# Fitting a nanobody to a DinB family protein

How does a binder fit a surface where histidines and charged side chains lie among aromatic and aliphatic ones? Covering nonpolar groups is usually favorable, but polar groups that lose their water need new partners. This site, on a DinB family protein from an unclassified Hymenobacter, poses both demands. All structures and binding effects here are computed, and none has been checked by experiment.

Target sequence: MNHEKTIVDLILSQFEGKVQQTTAVFTALGAEAAQVPVAPDRNTVGYLLGHLVAVHDKLLEGLSLGERLHPEWDGLFLAPQQAGAAYPPYQELLAAWQQVNAALVAGFATLSVADWLTKHAYVSDADFAHEPHRNKLNLLLSRTGHLFHHGGQLALVKR

Starting nanobody: QVQLVESGGGSVQAGGSLRLSCAASGKTSTINAYGWFRQAPGKEREGVAALDFIENRTYYADSVKGRFTVSLDNAKNTVYLQMNSLKPEDTALYYCAAARESLRGSIRESRFDYWGQGTQVTVSA

Computed backbone of the complex, before any changes:
Amino acid sequence: MNHEKTIVDLILSQFEGKVQQTTAVFTALGAEAAQVPVAPDRNTVGYLLGHLVAVHDKLLEGLSLGERLHPEWDGLFLAPQQAGAAYPPYQELLAAWQQVNAALVAGFATLSVADWLTKHAYVSDADFAHEPHRNKLNLLLSRTGHLFHHGGQLALVKR
Amino acid sequence: QVQLVESGGGSVQAGGSLRLSCAASGKTSTINAYGWFRQAPGKEREGVAALDFIENRTYYADSVKGRFTVSLDNAKNTVYLQMNSLKPEDTALYYCAAARESLRGSIRESRFDYWGQGTQVTVSA
């Protein structure tokens, strides 16, 4: 039994399963919920959708899985939500969410177990030599936790 | 690849306010978090405040909560530390830092890849 492959597959399954669940939540909420905050004075559903798109798009770069698909959105969504900002339409963000995650999942299939234990793009070779836990699998696990975090916030939104 | 330049330090009487600025330049698209650290004479450098773009969270040391606020001007790639109700114990050399990774819940020095030169804050009684 290859325990390393089992561990990798388990982590991938958690990420992919949560992406599917989160997609269903955003789809069910719909564009009419875009301006609804998840709690008083907190981020809106639409902002969180865009934020999750930008974070997962940046994960393509972090895992070295290809070109960024929406780098132009970083200024909007890898920054605090801005009152009155002109965000892209909800349906455009939802389509991008599906596009980015499809690219990630396709990219996962190209990585061997050994590849997952190599450094991610945001750590230098010198730092990795001293901090080998800063690998691609750890990066994916971090983003999976991030996705679960926002999934919990979204679950509180009344429809 | 990323340069950080602090400004806004100086001398102030206790109870006063200062705003520190940190202008970031270079490959700033690779940055996922900014932080402020400080080092008082004879003490170890400690985390003061940070902004994590991936986790969408801010962090503050207990000693500064309610008095200090970290913020970002996205258009200028400039991070601020607003320091209110300053106390003599806030006297320190203040450093801006940037991380290519998410902070994962804490302001740990080892998470930060780029550092500024520091700006002195002196609070007199």
């Amino acid at each position: 039994m290859n325990h390393e492959k089992t561990i990798v597959d388990l982590i991938l399954s958690q990420f992919e399963g949560k992406v599917q669940q989160t997609t269903a939540v955003f789809t069910a909420l719909g564009a009419e919920a875009a301006q609804v905050p998840v709690a008083p004075d907190r981020n809106t559903v639409g902002y969180l959708l865009g934020h999750l798109v930008a974070v997962h798009d940046k994960l393509l770069e972090g895992l070295s899985l290809g070109e960024r698909l929406h780098p132009e959105w970083d200024g909007l969504f890898l920054a605090p939500q801005q009152a009155g900002a002109a965000y892209p339409p909800y349906q455009e963000l939802l389509a991008a969410w599906q596009q980015v995650n499809a690219a990630l999942v396709a990219g996962f299939a190209t990585l061997s177990v050994a590849d997952w234990l190599t450094k991610h793009a945001y750590v230098s070779d010198a730092d990795f030599a001293h901090e080998p836990h800063r690998n691609k699998l750890n990066l994916l696990l971090s983003r999976t936790g991030h996705l679960f975090h926002h999934g919990g916030q979204l679950a509180l939104v009344k429809r | 690849q990323v340069q950080l330049v602090e400004s806004g330090g100086g001398s102030v009487q206790a109870g006063g306010s200062l705003r520190l600025s940190c202008a970031a330049s270079g490959k700033t698209s690779t940055i996922n978090a900014y932080g402020w650290f400080r080092q008082a004479p004879g003490k170890e450098r400690e985390g003061v405040a940070a902004l994590d773009f991936i986790e969408n969270r801010t962090y503050y040391a207990d000693s500064v909560k309610g008095r200090f606020t970290v913020s970002l001007d996205n258009a200028k790639n400039t991070v601020y530390l607003q320091m209110n109700s300053l106390k003599p114990e806030d006297t320190a050399l203040y450093y801006c830092a940037a991380a290519r990774e998410s902070l994962r819940g804490s302001i740990r020095e080892s998470r930060f890849d780029y550092w500024g030169q520091g700006t002195q804050v002196t609070v007199s009684a």

Residues are numbered sequentially along each chain, without an antibody numbering scheme. Each trial alters the parent, meaning the best design so far. At the start, the nanobody's CDR1 loop meets target K58, CDR2 lies against target H51, L78 and H146, and CDR3 reaches target Y122, R134 and N138.

## The CDR3 and CDR2 contacts

What does R100L/S102A/R104F do in CDR3? R100 rests on target Y122 and hydrogen-bonds to its backbone, S102 grazes target R143, and R104 hydrogen-bonds to target N138. The combination is expected to hurt and is dropped. L100 still meets Y122, A102 stays marginal, and F104 lies against target S142. Losing the arginines' hydrogen bonds may matter, but this trial cannot separate the changes.

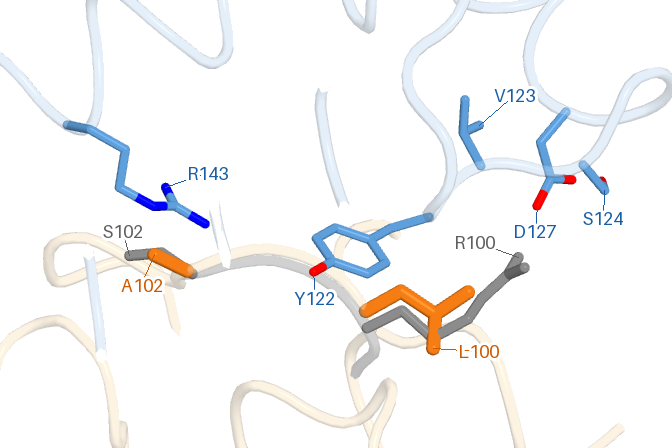
R100L and S102A near target Y122 and R143, with old side chains gray, new ones orange and target residues blue. The close-ups each come from a single predicted structure, whose polar contacts are dashed; the text follows the consensus of the predictions, so the two can differ.

How does E55Y fare in CDR2, where E55 only brushes target H146? It is expected to hurt, so E55 stays. The tyrosine lies against target H146 and H149, and binder N56 gains a hydrogen bond to target Y47. These added contacts do not explain the loss.

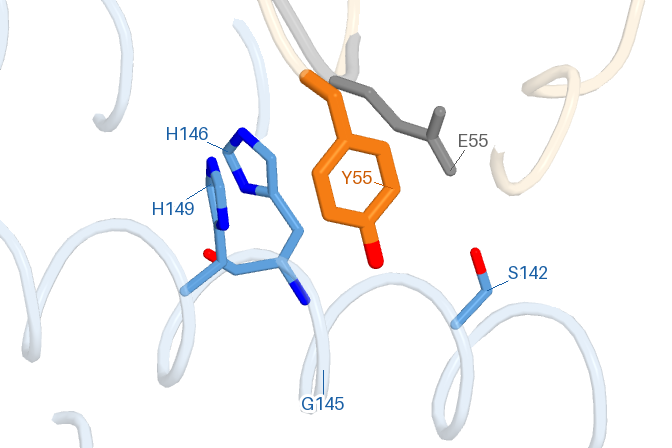
E55Y beside target H146 and H149.

What follows from I54Q/R100N/R104E? In CDR2, I54 nestles against target V55 and R143 while its backbone hydrogen-bonds to target H51 and H146. The CDR3 arginines bond to target Y122 and N138. This set is expected to hurt, and the parent stands. The variant has no reliable placement on the target. A polar side chain may suit I54's niche poorly, though either CDR3 change could also be responsible.

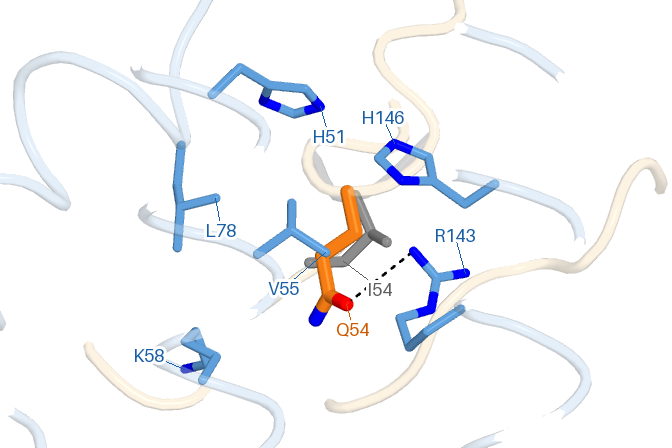
I54Q among target H51, V55, R143 and H146.

## Around target K58 and Y122

Does S29N matter in CDR1, where the backbone of S29 hydrogen-bonds to target K58? Predicted binding is about the same, and serine is retained. Asparagine makes the same bond, probably because a backbone contact depends little on the side chain.

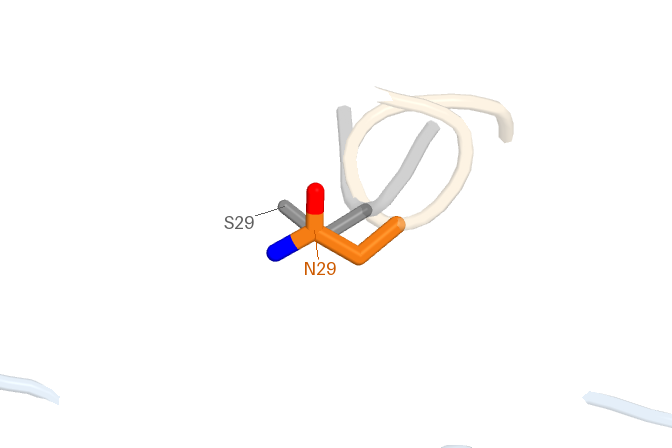
S29N, with no target residue close enough to be drawn.

What about R100L alone, replacing the arginine that lies on target Y122 and bonds to its backbone? This change is expected to help and enters the parent. Leucine gives up the hydrogen bond but stays against the tyrosine. Elsewhere, binder T30, L51 and I54 gain contacts with target Y122, P80 and K58, respectively, and binder R111 no longer sits near the like-charged target R134. A compact, neutral side chain may let the loops settle better. The earlier loss with R100L/S102A/R104F therefore points to one or both of its other changes.

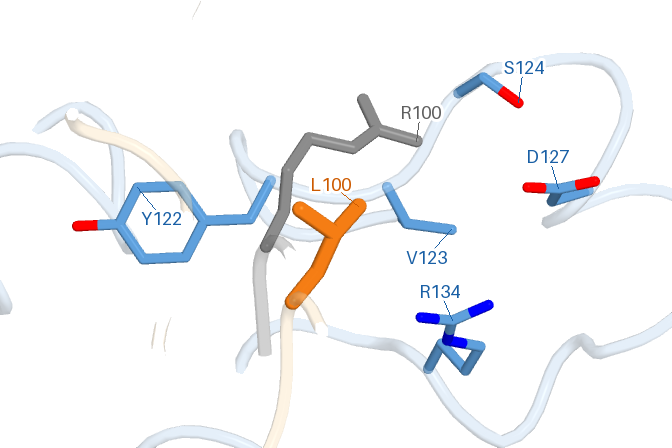
R100L beside target Y122, V123 and R134.

How does N32E/E55D/L100K, spanning all three loops, compare? N32 lightly touches target K58 and R143, E55 skims target H146 and H150, and L100 leans on target Y122. Together the changes are expected to hurt, and none is kept. E32 forms a salt bridge with R143, D55 remains peripheral, and K100 still meets Y122. Binder I54 trades target K58 for H146. A charge at position 100 may cost more than the bridge returns, although that effect is not isolated.

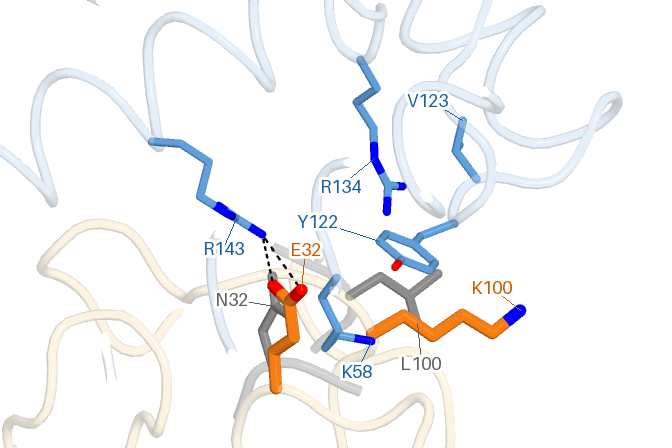
L100K and N32E with target K58, Y122 and R143.

## Packing against target L78 and Y122

What happens with F53I, which removes the CDR2 ring resting on target L78? Little difference is expected, so the parent keeps F53. Isoleucine reaches the same leucine, suggesting that this nonpolar contact does not require an aromatic ring.

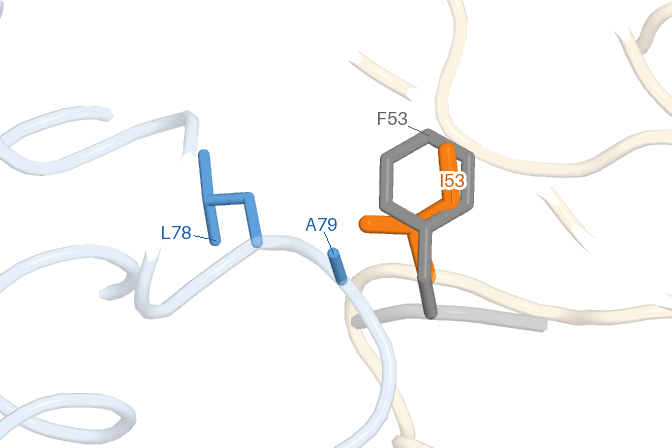
F53I next to target L78 and A79.

And L100F, which puts a ring where leucine meets target Y122? It is expected to hurt badly, and leucine remains. No dependable bound arrangement emerges. Both side chains are hydrophobic, so the larger, more rigid shape of phenylalanine may be the difficulty.

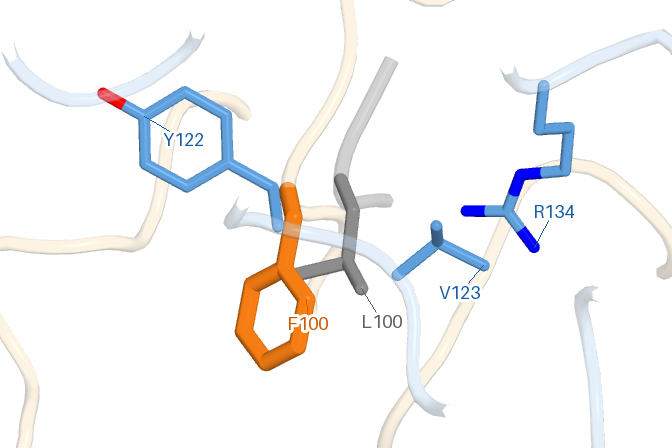
L100F near target Y122, V123 and R134.

## CDR2 and the histidine-bearing helices

What does E55D do alone, shortening an acid that only skims target H146 and H150? It is expected to hurt greatly and is set aside. D55 has no lasting target contact. Binder I54 shifts from target K58 to H146, while binder N56 gains packing and a hydrogen bond with target Y47. The loop may be rearranging, but these contacts do not account for so large a loss.

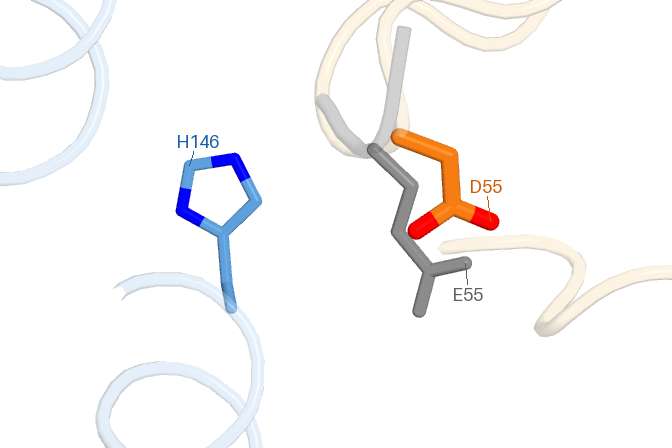
E55D beside target H146.

How does CDR2 respond to L51P, at the leucine lying against target P80? The change is expected to hurt, leaving the parent as it is. P51 makes no persistent contact with the target. Proline has less reach and restricts the backbone, and either property could explain the result.

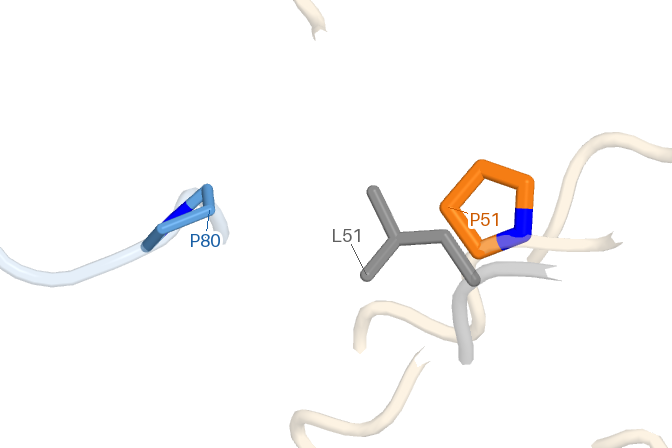
L51P next to target P80.

What is the effect of S29L/F53L/I54K? S29 bonds through its backbone to target K58, and F53 touches target L78. In this parent, I54 sits among target V55, K58 and L78, with backbone bonds to target H51 and H146. The trio is expected to hurt severely and is discarded. Its position on the target is uncertain. Burying lysine near target K58 and R143 is a plausible cause, consistent with the trial containing I54Q, but neither trial tests position 54 alone.

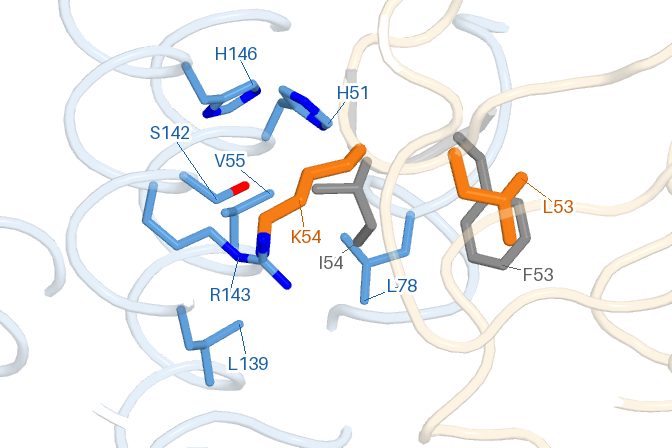
I54K and F53L, with the variant laid onto the parent's pose, near target H51, V55, L78 and R143.

Where does E55D/N56Q/L100K lead? E55 brushes target H146 and H150, N56 grazes target N43, Y47, H51 and P80, and L100 rests on target Y122. These changes are expected to hurt a great deal, so the parent holds. The modeled complex is too uncertain to assign contacts. E55D is already very costly alone on this parent, leaving the roles of the other two unclear.

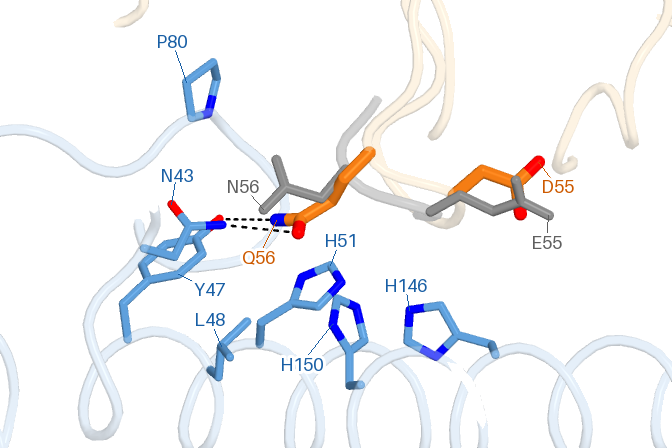
N56Q and E55D near target Y47, H51, H146 and H150.

What comes of N32E/F53I/E55D? N32 sits at the edge of target K58 and R143, F53 lies on target L78, and E55 just reaches target H146 and H150. The combination is expected to help, and all three changes pass into the parent. E32 now lies against K58 and forms salt bridges with both K58 and R143. I53 keeps the L78 contact, and D55 stays marginal. Binder I54 adds packing with target H146, and framework N74 gains a hydrogen bond to the backbone of target D74.

An acid between two positive groups is an appealing explanation, but N32E is not tested alone. Since F53I alone is neutral and E55D alone is very harmful, the effects of these changes may depend on one another.

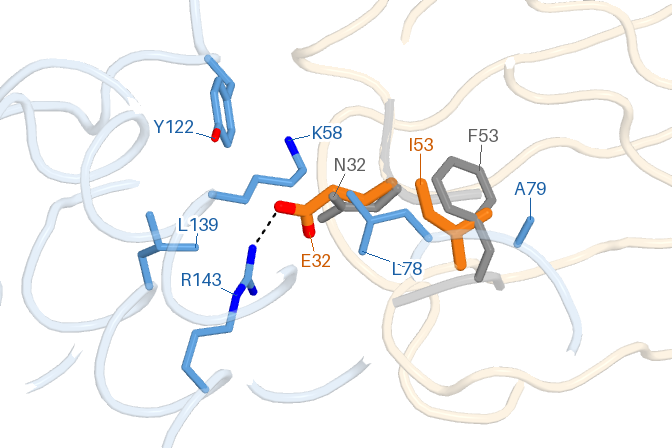
N32E and F53I with target K58, L78 and R143.

## Around target Y122, P80 and Y47

What does L100E do to the CDR3 contact between leucine and target Y122? It is expected to hurt sharply and is not adopted. Glutamate still touches Y122 and even forms a salt bridge with target R134. The cost of stripping water from a carboxylate, next to the already acidic binder E101, may outweigh that pairing.

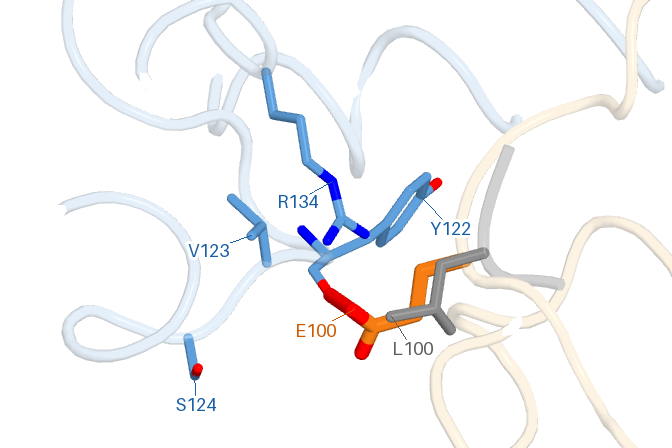
L100E beside target Y122 and R134.

Does T58L make a difference at a CDR2 position with no stable target contact? It is expected neither to help nor to hurt, and threonine stays. Leucine finds no steady partner either, so its extra nonpolar surface probably goes unused.

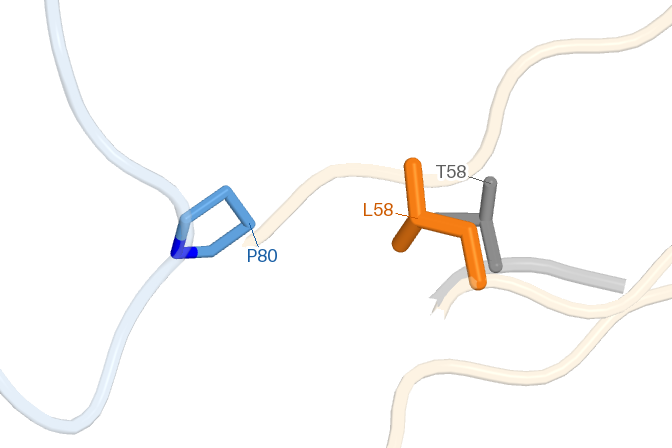
T58L with target P80.

How does N56L play out in CDR2, where N56 now rests on target Y47 and hydrogen-bonds to it? The change is expected to help, making this variant the parent. Leucine loses the bond but lies against both Y47 and target H51. Covering these rings with hydrocarbon is probably worth more than a hydrogen bond that water could also supply.

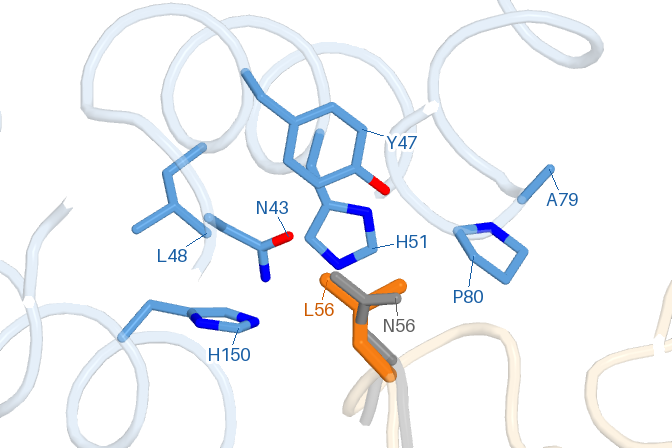
N56L among target Y47, L48, H51 and P80.

## Polar contacts across the loops

What results from R57F/L100K/R104Y? R57 in CDR2 hydrogen-bonds to target H149, L100 meets target Y122, and R104 bonds to target N138 while touching target S142. The set is expected to hurt and is left behind. F57 lies on H149 without the bond, K100 adds a bond to the Y122 backbone, and Y104 bonds to S142 instead of N138. The lost arginine bonds or the charge at position 100 could be responsible, but their shares cannot be separated.

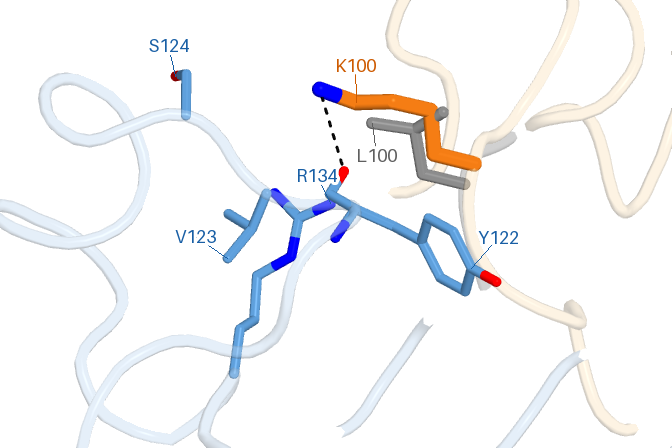
L100K near target Y122, V123 and R134.

What does S29D do in CDR1, where serine's backbone bonds to target K58? It is expected to hurt, so S29 remains. The backbone bond survives, but aspartate sits near the negative target E61, and binder L51 loses contact with target P80. Because the similarly sized, neutral asparagine is tolerated on an earlier parent, charge repulsion is the likely reason.

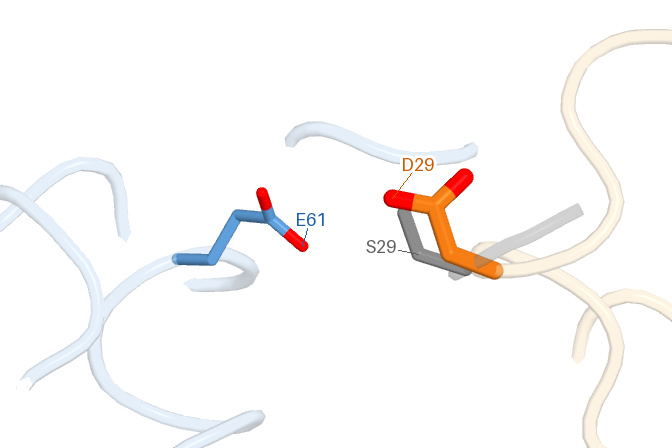
S29D near target E61.

## The whole interface

The best design is the one produced by the N56L trial. It carries N32E/F53I/E55D/N56L/R100L, has a confidently modeled interface, and is predicted to bind far better than the starting nanobody.

Final sequence: QVQLVESGGGSVQAGGSLRLSCAASGKTSTIEAYGWFRQAPGKEREGVAALDIIDLRTYYADSVKGRFTVSLDNAKNTVYLQMNSLKPEDTALYYCAAALESLRGSIRESRFDYWGQGTQVTVSA

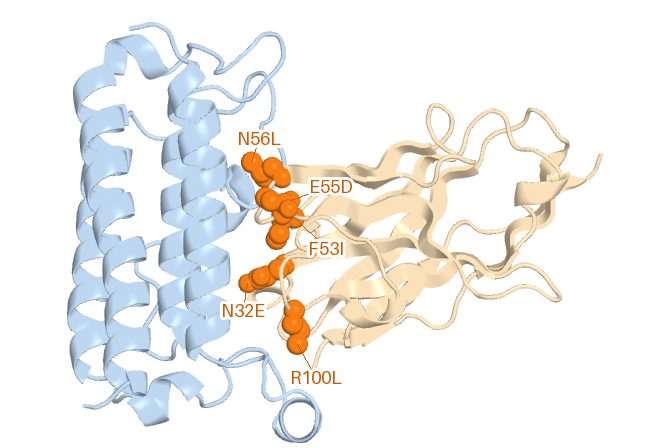
The final complex, with the target pale blue, the binder pale orange and side chains that differ from the start as orange spheres.

The predictions favor medium-sized aliphatic side chains against this target's rings and nonpolar patches. The clearest evidence is for leucine at binder position 100, against target Y122, and at position 56, against target Y47 and H51. Each gives up a hydrogen bond and is still expected to help. Binder L51 covers target P80, and either isoleucine or phenylalanine at position 53 serves for target L78. Binder I54 combines nonpolar packing with backbone bonds to target H51 and H146, and appears worth preserving.

Among polar contacts, the favored design places E32 between target K58 and R143, keeps E101 paired with target R134, and retains R57 and R104 for hydrogen bonds to target H149 and N138. Support for these comes from modeled contacts or combined changes, so it is less direct.

The predictions argue against a charge or a bulky ring at binder position 100, an acid at 29, proline at 51 and, more tentatively, a polar or charged residue at 54. Position 55 calls for care despite its light contact: tyrosine and aspartate are each expected to hurt alone, and aspartate is favored only together with N32E/F53I.